Minibinder design review: glucuronoxylan 4-O-methyltransferase

A helical leucine sat at the centre of the site on this flowering-plant glucuronoxylan 4-O-methyltransferase, with the first two helices of a 79-residue minibinder lying across it. Around it spread a largely nonpolar surface, bordered by histidines in the neighbouring loops.

Target sequence: MTSAELSLTTTVLRNCSPQCNLLVFGLSHETLLWWALNHPGRTVFLDENEYLISKFEQNFTGFEGYDVQFTTKVSQSEEMIRYAREHRGDECRPVQNLLFSECQLAINDLPNHLYNIDWDVILIDGPRGYSPETPGRMAAIFSAAVMGRTKRRGERKGKETHVLVHEFGREVERVYSEEFLCRENLVEVRDQLAHFVVAPSPTSAEEHGNFEFCTGGDNHHIRNSREN

Starting binder: ILSEILQWLVDQKNWKGVKGFMDYMMIVLKNPGEREEGKEVATVFEENQGLLESVYDDFSPEGQDLFRRLVEQVKKFRQ

That leucine, target L33, met binder L2, I5, F21 and Y24. All structures and binding outcomes described here came from computation, and none was measured. Each mutant was made from the current lead and compared with it, beginning with the starting binder.

1. K16E, in binder helix 2, was predicted to bind better and became the current lead. The glutamate lay against target H39, as the lysine had, while binder I27 gained contact with target F60 and binder E34 with target H29. Removing a positive charge beside a histidine may have helped, though the local contact did not show why.

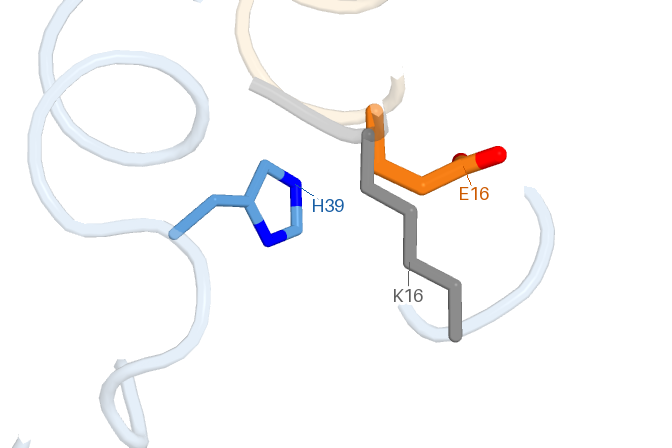
K16E beside target H39, with the old side chain in gray, the new one in orange and the target residue in blue. Dashes in these pictures mark polar contacts in a single prediction; the text counts only contacts that most of the models share.

2. I1Q, at the binder's N-terminus, scored far below the current lead. The isoleucine had rested on target L6, S7 and T10, whereas the mutant could not be placed reliably on the target. A polar amide was probably a poor substitute for a branched hydrocarbon on this helix face.

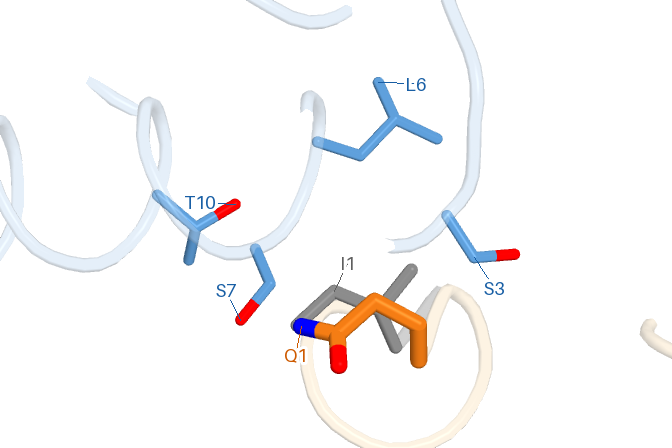
I1Q with target S3, L6, S7 and T10.

3. With I1A, predicted affinity was lower. Alanine still reached target L6 but lost S7 and T10. Together with the glutamine result, this suggested that the position needed both nonpolar character and some bulk, and the isoleucine stayed.

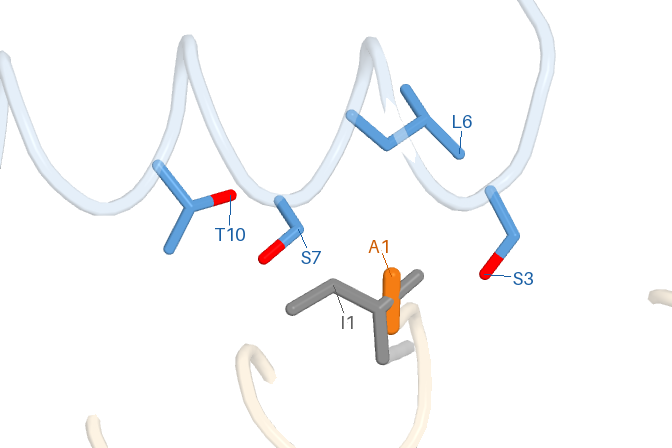
I1A with target S3, L6, S7 and T10.

4. E16I and Y56F together had a large positive predicted effect, and both were carried forward. Binder I16 kept the contact with target H39 and added W35, while binder E34 gained a hydrogen bond to target H29. Position 56, in binder helix 3, made no lasting target contact as either residue. Nonpolar packing against the tryptophan was a plausible source of the gain, but neither change was tested alone.

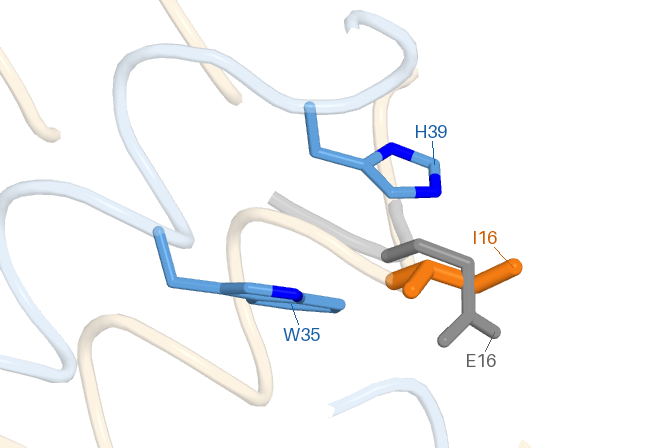
E16I with target W35 and H39.

5. L9M, in binder helix 1, was predicted to bind far worse. The leucine had touched target A36, and methionine reached L37 as well. However, binder W8 lost target S17, binder I16 lost target W35, and the hydrogen bond from binder E34 to target H29 disappeared. The longer side chain may have gained its contact by nudging the rest of the interface out of place.

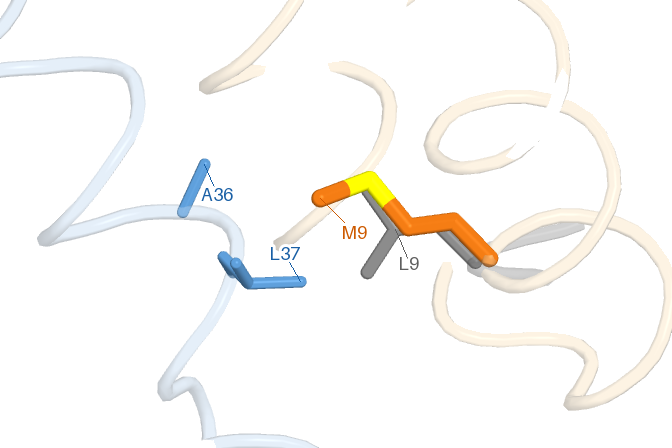
L9M with target A36 and L37.

6. The mutant combining G17V and Y24F, both in binder helix 2, scored far below the current lead. G17 had just grazed target A36 and H39, and Y24 had nestled among target H29, E30, L32 and L33. No dependable bound arrangement emerged for the mutant. Valine may have crowded a gap suited to glycine, or the tyrosine hydroxyl may have mattered, but the pair did not separate these explanations.

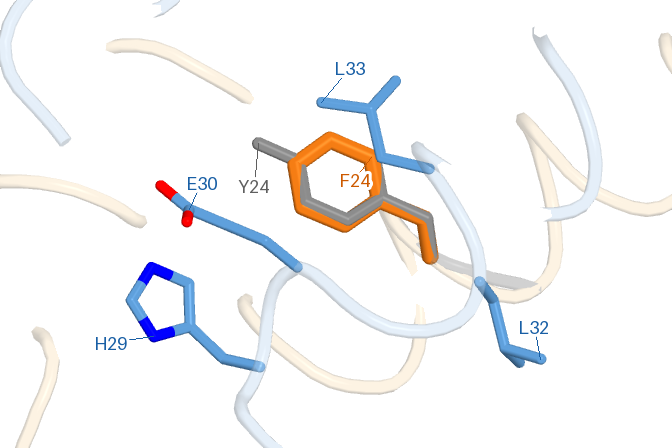
Y24F with target H29, E30, L32 and L33, the mutant superimposed on the earlier design's pose.

7. Y24W gave a much lower predicted affinity. Tryptophan formed a hydrogen bond to the backbone of target H29, but of the tyrosine's broad packing it retained only target L33. Binder L2 and I5 also came off that leucine, and binder I16 came off target W35. The larger ring system apparently fitted poorly, at a cost that the new hydrogen bond did not repay.

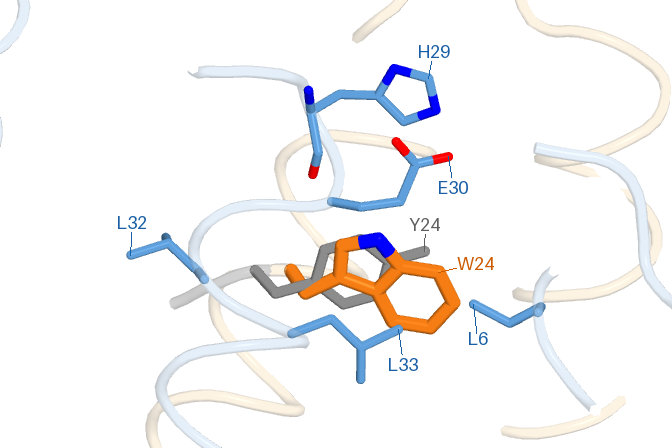
Y24W with target L6, H29, E30, L32 and L33.

8. The predicted effect of L2Y in binder helix 1, combined with F21H in helix 2, was strongly negative. Both original residues had leaned on target L33, and the mutant's placement was too uncertain to assign contacts. Bringing polar groups to a covered leucine was probably unfavorable, although either change could have been responsible.

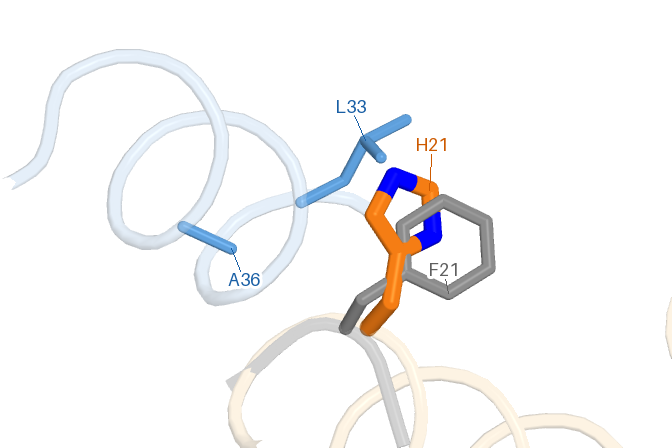
F21H with target L33 and A36, the mutant superimposed on the earlier design's pose.

9. F21W, made alone, was predicted to bind much worse. Phenylalanine had sat against target L33, whereas tryptophan only brushed A36. Binder Y24 lost target L32, binder I16 lost target W35, and binder E34 lost its hydrogen bond to target H29. Aromatic character was not enough, which suggested that the size and shape of the phenyl ring mattered.

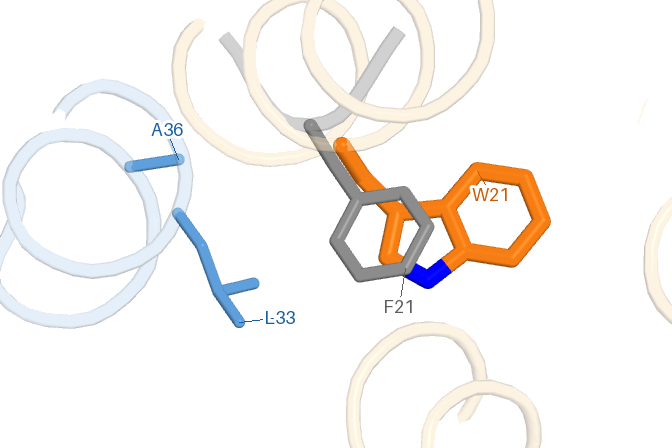
F21W with target L33 and A36.

10. I27Y, late in binder helix 2, scored below the current lead. Isoleucine had contacted target H29, L32 and F60, while tyrosine kept L32 and exchanged the others for F56. Nearby binder Y24 lost target H29 and E30, and binder I16 again lost target W35. The long aromatic side chain seemed to reach new surface at the expense of its neighbours' fit.

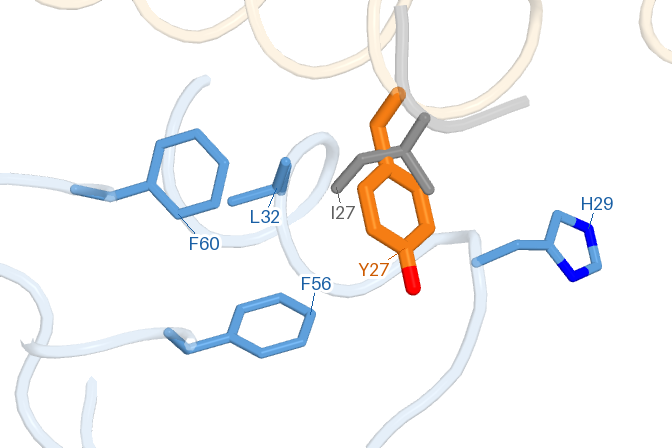
I27Y with target H29, L32, F56 and F60.

11. Predicted affinity was far lower for W8N, in binder helix 1. The tryptophan had spanned target R14, S17 and L37, but asparagine made only glancing contact with R14. Binder I1, I5 and I16 lost target L6, L33 and W35, respectively. A salt bridge appeared between binder E4 and target R14, yet it apparently could not replace the broad surface of the indole ring.

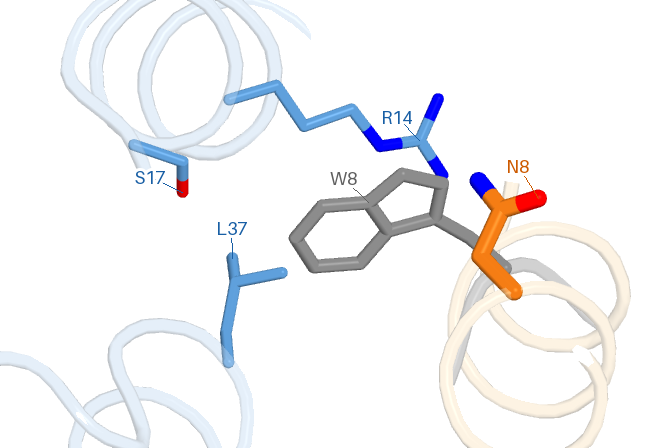
W8N with target R14, S17 and L37.

12. N14L and I16L, made together, were predicted to bind far worse. N14, in the loop between the binder's first two helices, had hydrogen-bonded to the backbone of target H39. A leucine side chain could not make that bond, and it found no stable partner. The binder adopted a different pose, with L16 against target H29 instead of W35 and H39. Losing the loop's anchor may have allowed the move, but the share of each change remained unresolved.

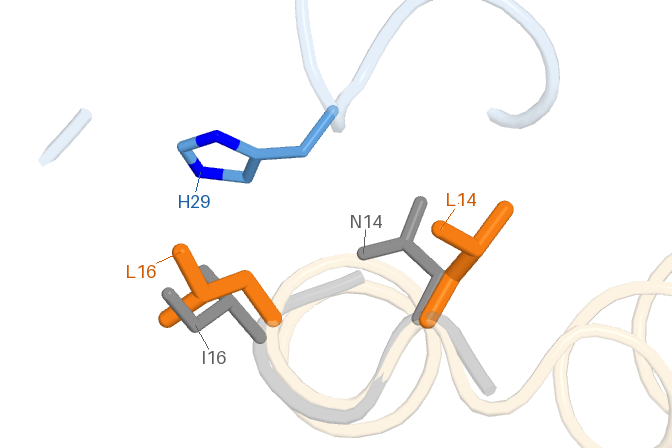
I16L and N14L with target H29, the old binder superimposed on the new pose.

13. E34L, in the loop after binder helix 2, raised predicted affinity, and this mutant became the current lead. Leucine gave up the glutamate's hydrogen bond to target H29 but stayed in contact with that residue. A close approach between the like charges of binder E37 and target E30 also disappeared. Nonpolar cover for the histidine, less negative charge near target E30, or both could have explained the gain.

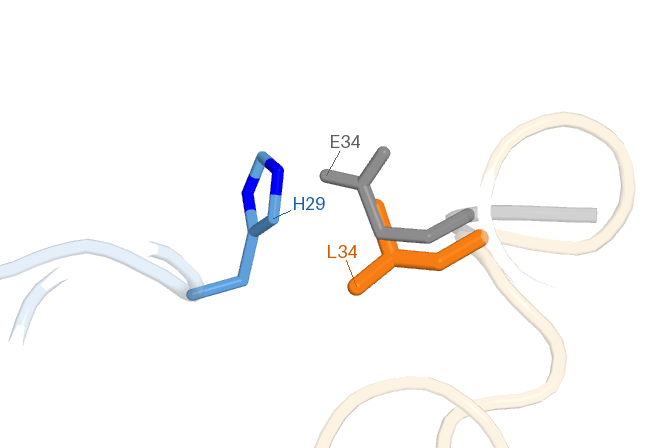
E34L with target H29.

14. N14W had a large negative predicted effect. The hydrogen bond to the backbone of target H39 was lost, and tryptophan made no consistent contact in return. The binder shifted, with I1, W8 and I16 losing target L6, S17 and H39, respectively. This single change supported the idea that the small polar asparagine held the binder in register.

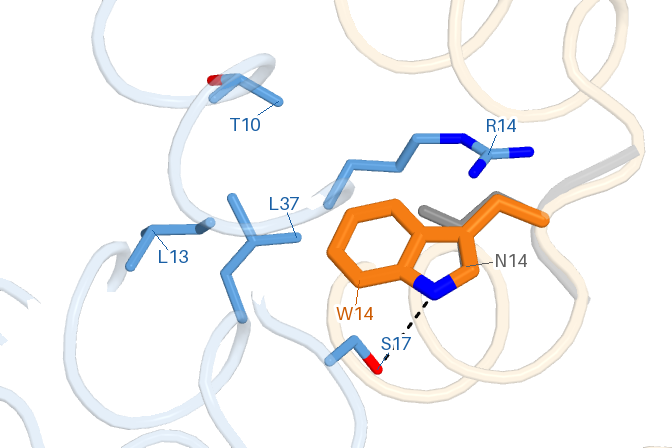
N14W with target T10, L13, R14, S17 and L37, the old binder superimposed on the new pose.

15. W8K, paired with D23V in binder helix 2, scored far below the current lead. Lysine only skimmed target S17, where tryptophan had also covered R14 and L37. Valine kept the aspartate's contact with target F60 and added L32. Binder E4 gained a salt bridge to target R14, and binder K19 reached target F60. However, binder N14 traded its hydrogen bond to target H39 for simple contact, binder I16 left that histidine, and binder I1 left target L6. Given the W8N result, losing the tryptophan was the likelier cause, though D23V was never tested alone.

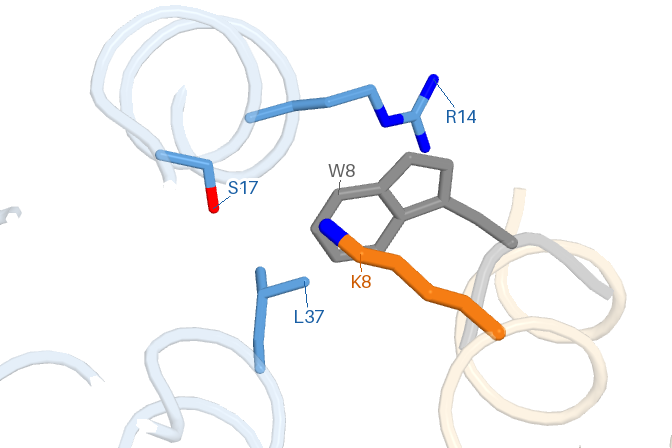
W8K with target R14, S17 and L37.

The best design overall was mutant 13, which carried K16I, E34L and Y56F relative to the start. It was predicted to bind far better than the starting binder, and its interface was modelled with confidence.

Final binder: ILSEILQWLVDQKNWIGVKGFMDYMMIVLKNPGLREEGKEVATVFEENQGLLESVFDDFSPEGQDLFRRLVEQVKKFRQ

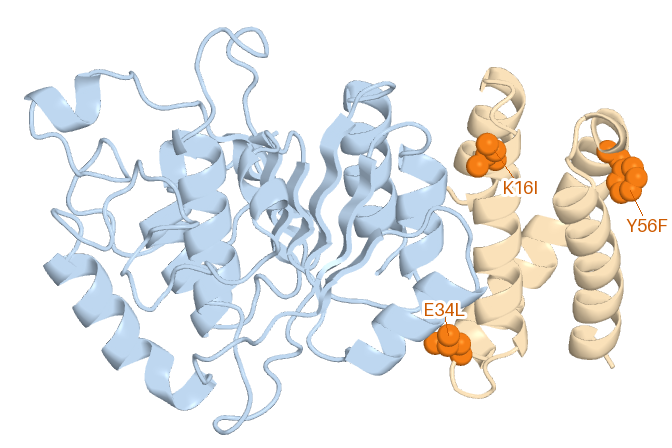
The whole final complex, with the target in pale blue, the binder in pale orange and the side chains that differ from the start as orange spheres.

Overall, the predictions favored a closely fitted nonpolar surface around target L33, supplied by binder L2, I5, F21 and Y24. Along the target's N-terminal helix, they favored a branched hydrophobe at binder position 1 and a broad tryptophan ring at position 8. Near target H39, they preferred asparagine at binder position 14 for its hydrogen bond to the backbone, and isoleucine at 16, although that gain came jointly with Y56F. Aliphatic residues suited the other side of the site, with binder I27 against target L32 and F60, and binder L34 against target H29.

The predictions disfavored longer or bulkier replacements at binder positions 9, 21, 24 and 27, small or polar residues at 1 and 8, and hydrophobic replacements at 14. A new hydrogen bond or salt bridge did not raise predicted affinity when it came with the loss of established packing.